The target is a fatty acid-binding protein from Acariformes.

Target sequence: MVQFEGKYQLESSENFDEFLKELGVGFILRNLAKTTKPTIEVVKDGDYWVIKTHTSLKTTEIRFKIDEEFDESRMDGKTVKTVVVMDGDNTMVQTQKGDKEVKIIREFSETHLKTTCIVGEITSVRVYKRSV

Starting binder sequence: NLEEEIEELEEEIMELMEEIMNRIKSPKQKKFFKKLEKAIKAALKEFKKKKKKKKKKKKKDDEDVDEEEIEFLKEAKEELKDIRKLIFQ

Computed backbone of the complex, before any changes:
């Protein structure tokens, strides 16, 4: 069983500007995202999972139970119904049910977190290295 | 006129950027906003190139590019206001 809890630092990012553009994120935030190397923190709090994204500007988080729908506040100011499900024993699949469906697939390993972000035909892959 | 509106919006954006950069205490955040300033200037350069291209054709095409630039600047200005609120609350 892979350890999900930990801290992960952005190592590579592909096509993220196009992903954000498809979501309608404006020029300013897209350019800030290009220069930001966030850290992801994953914590288990009882039956809840908490995934924190730390940047120089702000820390955001989602708090959820697997298989239970929750309201997620996105950076674009929208609130969307979201559910996170397990896929096998190392992958979390987050589905945001907004105007456009967004999938965020998080594959955990001993050394990395691979995040695949999908909206429409756009796929962005961001790989984080597990830090000590 | 459209050129005057563009100049006003550009100045408002640069004043907002300067305000944000003067209030930021973190050197990392200052570096981010300096890169953002360069990106904004690059975008404005692209509008200038589009205008030069369309001037070879007809004057009416220049007004379409000006309207596009105004829309871009207005959206950027509102984003910067939101970011200022986020950072300084």

All structures and outcomes below are computed by a structural model, and none has been verified by measurement.

## Round 1: Leu86Ala

Leu86, on the binder's third helix, rests against Lys58 in a target loop. Per the model, Leu86Ala probably impairs recognition of the target severely.

The variant cannot be placed reliably on the target, so its contacts are unknown. Leucine can cover the nonpolar stem of a lysine side chain, and alanine is presumably too short to do so. The starting design remains the running best.

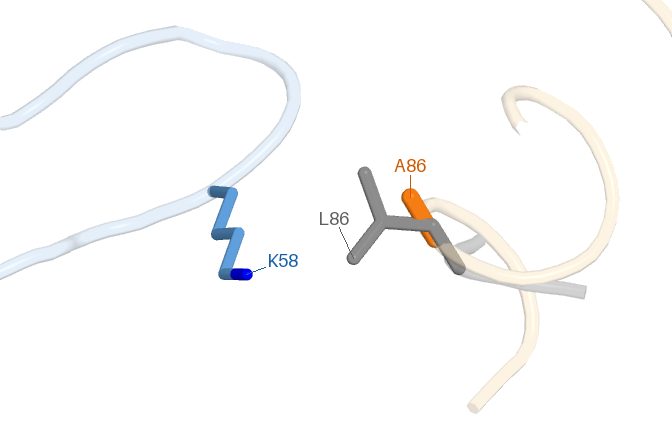
Leu86Ala is overlaid on the earlier pose beside target Lys58, with the old side chain gray, the new one orange and target residues blue. Here and below, any dashes link polar atoms that lie close in one sampled model; the text counts only contacts that most of the models share.

## Round 2: Lys50Glu

Lys50, on the binder's second helix, has no lasting contact with the target. The Lys50Glu variant's predicted affinity rises far above that of the running best.

Glu50 also stays clear of the target, but the interface adjusts. Binder Gln29 gains a hydrogen bond to the backbone of target Leu57, while binder Phe32 and Leu36 reach target Ile28 and Phe27, respectively. Binder Ile40 and Ala43 lose their contacts, and Glu79 loses its hydrogen bond to target Gly26. Position 50 lies in a lysine-rich stretch, so a negative charge may ease repulsion and steady the helix. Lys50Glu is carried forward.

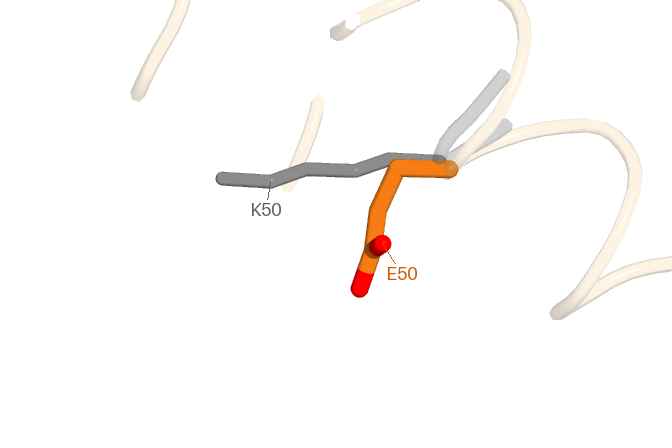
Lys50Glu is shown with the old binder overlaid on the new pose and no target residue near enough to draw.

## Round 3: Gln29Phe

Binder Gln29, on the second helix, lies against target Leu57 and hydrogen-bonds to its backbone. For Gln29Phe, the prediction is a large loss of affinity.

No trustworthy pose emerges. A phenyl ring cannot replace the amide's hydrogen bond, which suggests that this spot needs a polar partner despite the neighboring leucine.

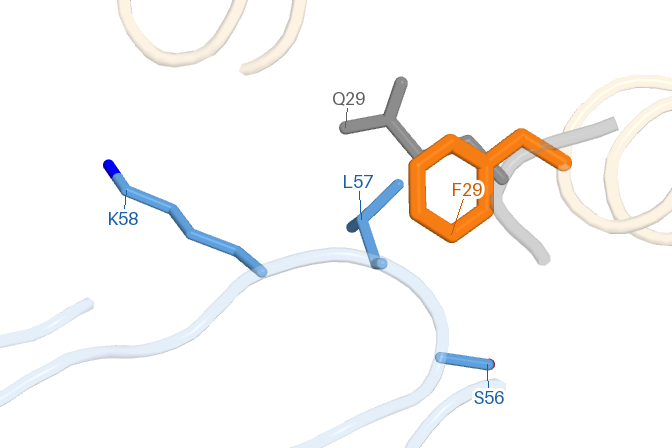
Gln29Phe is shown with target Ser56, Leu57 and Lys58.

## Round 4: Phe72Leu + Glu79Ala

On the binder's third helix, Phe72 touches target Phe27. Binder Glu79 lies against target Gly26 and Ile28 and hydrogen-bonds to the backbone of Phe27, Ile28 and Leu29. Relative to the running best, Phe72Leu + Glu79Ala seems to strongly disfavor complex formation in the model.

The variant has no dependable placement. Those backbone groups begin a target helix, where exposed amide hydrogens welcome a carboxylate. Alanine cannot cap the helix this way, although the lost aromatic ring at position 72 may also matter.

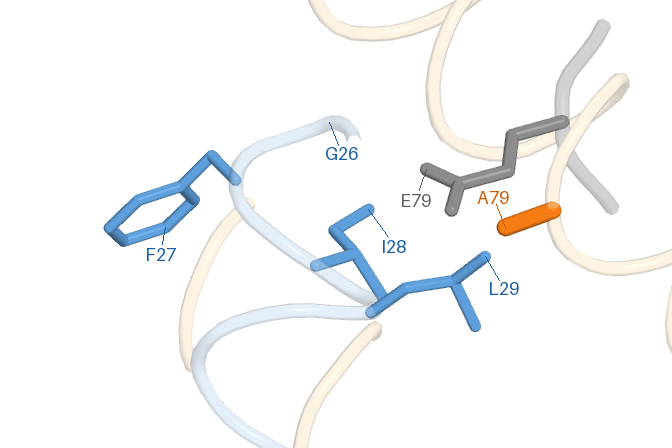
Glu79Ala is shown with target Gly26, Phe27, Ile28 and Leu29.

## Round 5: Ala42Asn

Ala42, on the binder's second helix, makes no persistent target contact. Taken alone, Ala42Asn is predicted to bind much less tightly than the running best.

Asn42 makes none either, and binder Ile83 loses touch with target Leu57. Asparagine favors helices less than alanine does, but the contacts do not explain so large an effect.

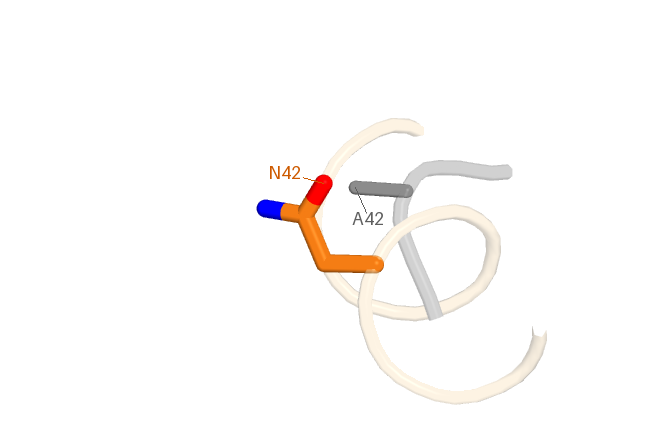
Ala42Asn is shown with no target residue within drawing range.

## Round 6: Gln29Lys + Phe32Tyr

Binder Gln29 bonds to the backbone of target Leu57, and binder Phe32, on the second helix, bridges target Ile28, Leu32 and Leu57. With Gln29Lys + Phe32Tyr introduced, computed affinity falls sharply.

Lys29 disengages, and Tyr32 trades target Ile28 for Ser56. Binder Phe33 leaves target Leu57, and binder Leu36 and Ala39 leave target Phe27, though other contacts form along the helix. The lost hydrogen bond and the added hydroxyl are both plausible causes.

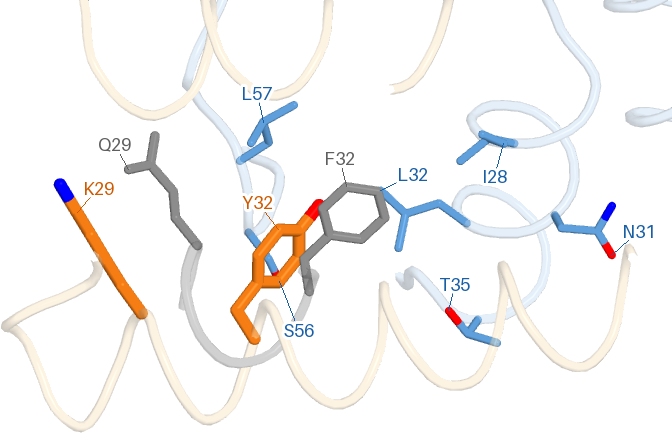
Gln29Lys + Phe32Tyr is shown with target Ile28, Asn31, Leu32, Thr35, Ser56 and Leu57.

## Round 7: Phe33Leu + Phe72Asn

Binder Phe33, on the second helix, contacts target Leu57, while binder Phe72 meets target Phe27. Per the model, Phe33Leu + Phe72Asn probably impairs recognition of the target.

Leu33 loses its partner, but Asn72 still reaches target Phe27. The binder shifts, giving up the Gln29 hydrogen bond. The two rings may help hold it in register, though their contributions cannot be separated here.

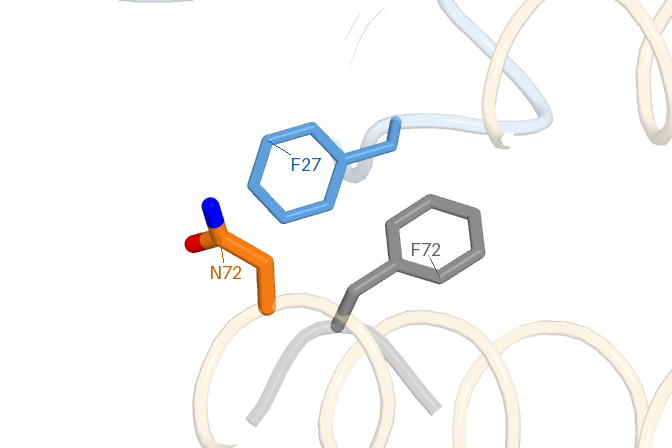
Phe72Asn is shown with target Phe27.

## Round 8: Phe33Val + Leu36Pro

Binder Phe33 touches target Leu57, and binder Leu36, a turn further along, nestles among target Phe27, Ile28 and Asn31. The Phe33Val + Leu36Pro variant's predicted affinity sinks below that of the running best.

In a shifted pose, Val33 only grazes target Ser56, Pro36 meets target Leu57, and the Gln29 hydrogen bond disappears. Both side chains shrink, and proline lacks the amide hydrogen that a helix needs, so packing and helix shape may both suffer.

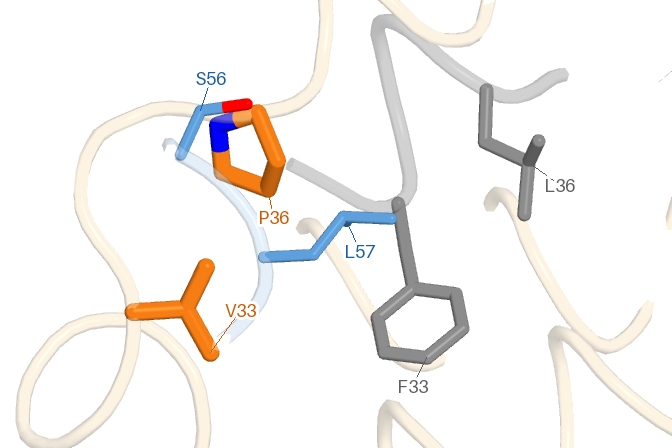
Phe33Val + Leu36Pro is shown near target Ser56 and Leu57, with the old binder overlaid on the new pose.

## Round 9: Glu79Lys + Leu80Met

Binder Glu79 caps the target helix at Phe27 to Leu29, and its neighbor Leu80 contacts target Ile28. For Glu79Lys + Leu80Met, the model predicts a steep loss of affinity.

Again no reliable pose is found. Lysine brings positive charge to a helix end that favors negative charge. That reading agrees with round 4, but neither round changes Glu79 alone.

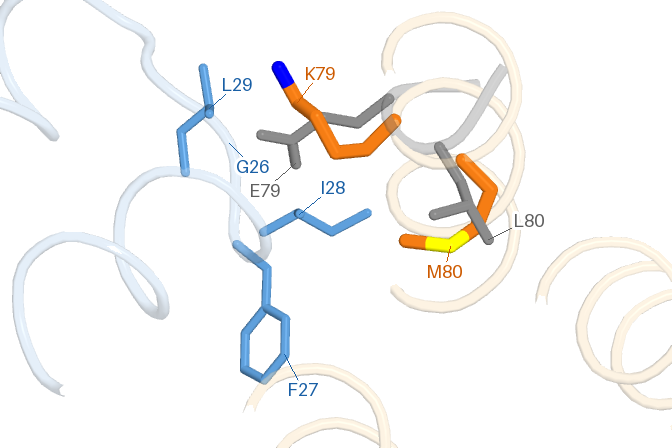
Glu79Lys + Leu80Met is overlaid on the earlier pose beside target Gly26, Phe27, Ile28 and Leu29.

## Round 10: Phe32Leu + Leu80Ser

Binder Phe32 and Leu80 both touch target Ile28, and Phe32 also reaches target Leu32 and Leu57. Relative to the running best, Phe32Leu + Leu80Ser is expected to disfavor complex formation.

The new leucine keeps only target Leu57, and Ser80 merely brushes target Ile28. The binder moves, gaining a hydrogen bond from Lys35 to the backbone of target Ser56 but losing the one from Gln29. Reduced nonpolar cover over target Ile28 is a likely cause.

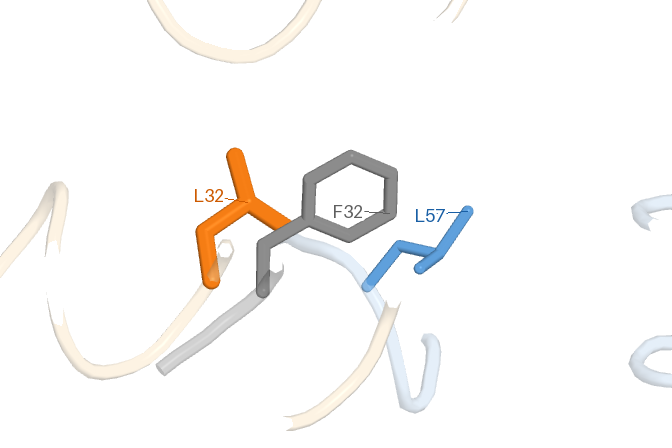
Phe32Leu is shown near target Leu57, with the old binder overlaid on the new pose.

## Round 11: Ala39Leu + Ile40Met

On the binder's second helix, Ala39 sits against target Phe27, which binder Ile40 only skims. The Ala39Leu + Ile40Met variant may well bind far less tightly than the running best, according to the model.

Leu39 meets target Asn31 instead, and Met40 contacts target Phe27 and Ile28. Meanwhile binder Phe32 leaves target Ile28, and binder Gln29 and Phe33 no longer rest on target Leu57. Extra bulk here may pry the neighboring contacts loose.

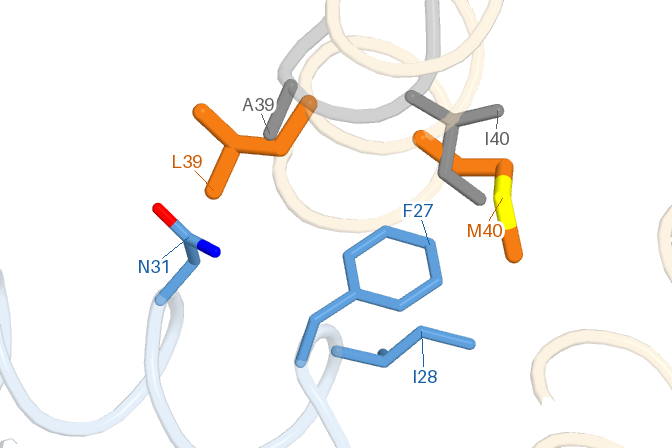
Ala39Leu + Ile40Met is shown with target Phe27, Ile28 and Asn31.

## Round 12: Lys35Gly + Ala42Asn

Binder Lys35, on the second helix, lightly touches target Thr35, while binder Ala42 has no regular partner. With Lys35Gly + Ala42Asn introduced, predicted affinity rises.

Neither new residue engages the target, and the other contacts hold. Since Ala42Asn alone fares badly in round 5, Lys35Gly makes the difference when Asn42 is present, though it is untested alone. Removing a long, charged side chain from the interface rim may help, but the contacts offer no explanation. Both mutations join Lys50Glu in the running best.

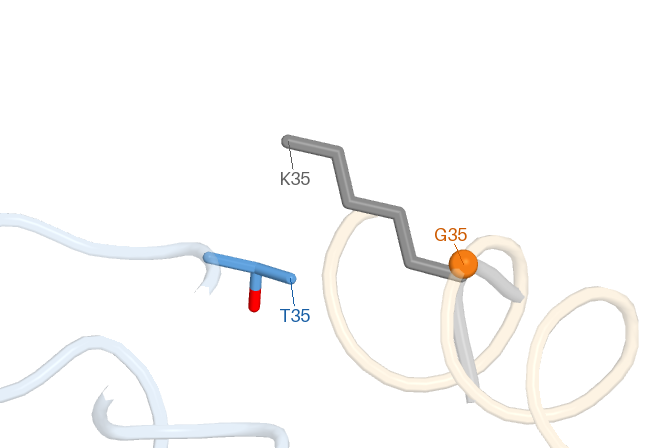
Lys35Gly is shown with target Thr35.

## Round 13: Leu36Val + Ile40Ala

Binder Leu36 contacts target Phe27, Ile28 and Asn31, and binder Ile40 grazes target Phe27. Per the model, Leu36Val + Ile40Ala probably weakens recognition of the target.

The pose shifts, leaving Val36 in faint contact with target Ile28, Leu29 and Leu32, and Ala40 against Ile28. Binder Gln29 loses its hydrogen bond, and binder Phe33 leaves target Leu57. The shorter side chains may let the helix slide out of register.

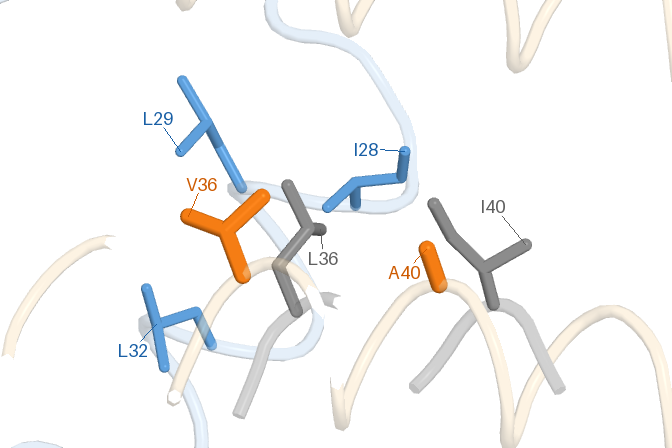
Leu36Val + Ile40Ala is shown near target Ile28, Leu29 and Leu32, with the old binder overlaid on the new pose.

## Round 14: Ile40Ala

Here only binder Ile40, with its marginal contact to target Phe27, is changed. The Ile40Ala variant's computed affinity drops far below that of the running best.

Ala40 touches target Ile28, but binder Phe32, Phe33 and Leu36 lose target Ile28, Leu57 and Phe27, respectively. Isoleucine may therefore support the shape of the binding face. Why the loss is milder alongside Leu36Val is unclear.

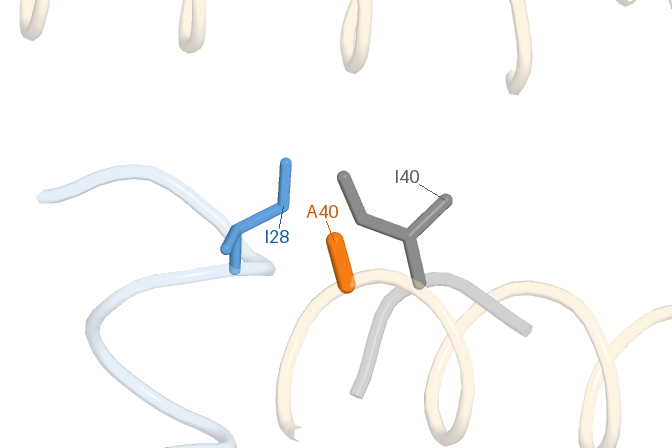
Ile40Ala is shown near target Ile28, with the old binder overlaid on the new pose.

## Round 15: Phe32Tyr

Binder Phe32 sits among target Ile28, Leu32 and Leu57. For Phe32Tyr, the prediction is a large loss of affinity.

Tyr32 lies against target Thr35 and Thr36 instead, and the Gln29 hydrogen bond moves from target Leu57 to Ser56. The only chemical addition is a hydroxyl, which probably fits poorly in this nonpolar cluster and could account for round 6 as well.

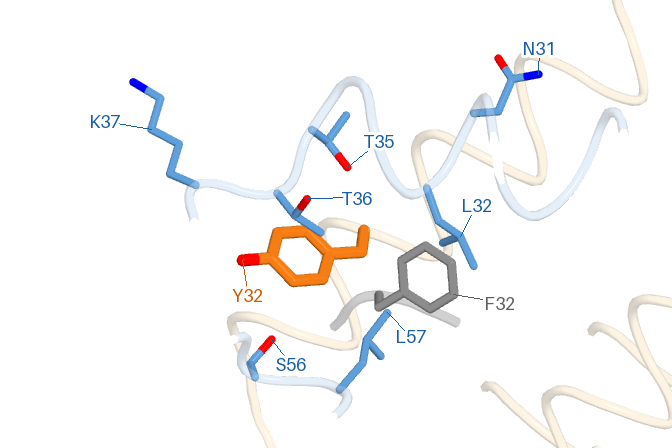
Phe32Tyr is shown with target Asn31, Leu32, Thr35, Thr36, Lys37, Ser56 and Leu57.

## Round 16: Met21Ser + Phe72Ala

Met21, on the binder's first helix, stays off the interface, while binder Phe72 contacts target Phe27. Relative to the running best, Met21Ser + Phe72Ala is predicted to strongly disfavor complex formation.

Neither replacement holds a target contact, and the binder shifts, losing the Gln29 hydrogen bond. The missing ring contact may be responsible, but Ser21 could also loosen the binder's fold.

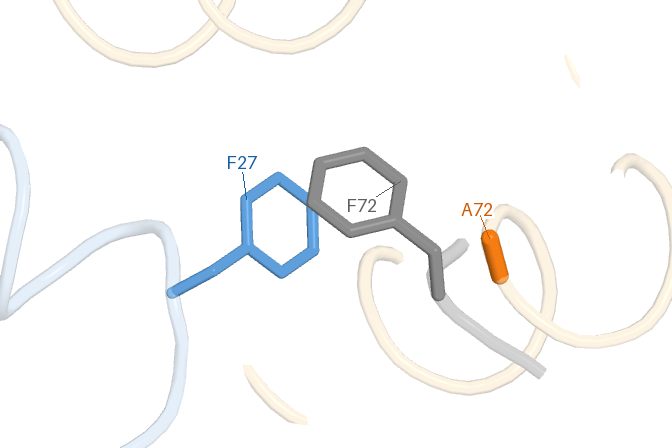
Phe72Ala is shown with target Phe27.

## Round 17: Phe32Tyr + Ile40Ala

Binder Phe32 spans target Ile28, Leu32 and Leu57, and binder Ile40 brushes target Phe27. In the model, Phe32Tyr + Ile40Ala may well bind much less tightly than the running best.

The pose changes, with Tyr32 against target Leu57 and Lys58, Ala40 against target Ile28, and the Gln29 hydrogen bond gone. Each mutation is unfavorable alone, and neither appears to compensate for the other.

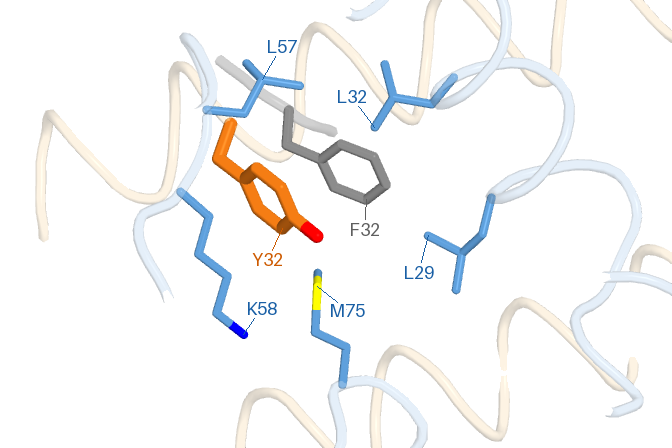
Phe32Tyr is shown near target Leu29, Leu32, Leu57, Lys58 and Met75, with the old binder overlaid on the new pose.

## Round 18: Ala76Met

Ala76, on the binder's third helix, makes slight contact with target Ile28. With Ala76Met introduced, predicted affinity falls steeply.

Met76 reaches both target Phe27 and Ile28, and no other contact is lost, so the contacts do not explain the result. Methionine may crowd an already snug space.

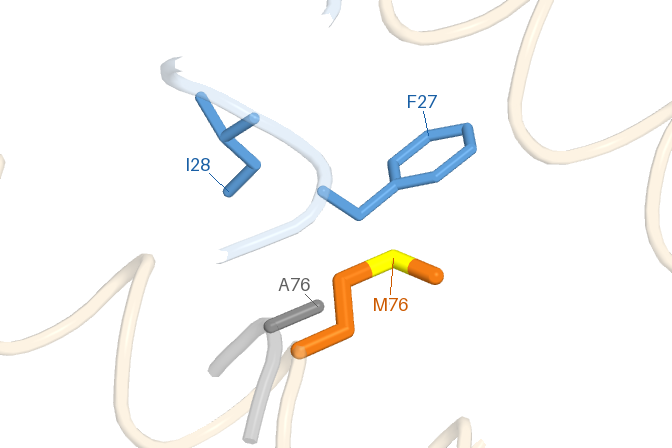
Ala76Met is shown with target Phe27 and Ile28.

## The final design and what the target favors

The overall best is the round 12 design, Lys35Gly + Ala42Asn + Lys50Glu. Its interface is modelled with confidence, and it is predicted to bind far better than the starting design.

Final binder sequence: NLEEEIEELEEEIMELMEEIMNRIKSPKQKKFFKGLEKAIKNALKEFKKEKKKKKKKKKKDDEDVDEEEIEFLKEAKEELKDIRKLIFQ

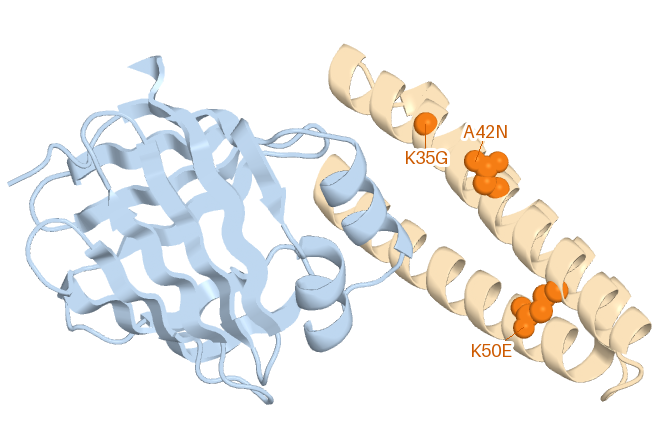
The final complex is shown with the target pale blue, the binder pale orange and the side chains that differ from the start as orange spheres.

The predictions favor a nonpolar face spread over two binder helices. Binder Phe32, Leu36, Leu80 and Ile83 surround target Ile28, while binder Leu36, Ala39 and Phe72 meet target Phe27. Binder Phe32, Phe33, Ile83 and Ile87 cover target Leu57, and binder Leu86 lies along target Lys58.

Polar anchors appear to set the register: binder Glu79 caps the target helix at Phe27 to Leu29, and binder Gln29 bonds to the backbone of target Leu57. Every variant that replaces either fares much worse in the model.

Single mutations argue against a hydroxyl on the binder's ring at position 32, an aromatic at 29, alanine at 40 or 86, and methionine at 76. Paired mutations suggest, less firmly, keeping large nonpolar side chains at 33, 36, 72 and 80, and a small one at 39. The predicted gains come from outside the main contacts: glutamate at 50 in the lysine-rich stretch, and glycine at 35 together with asparagine at 42.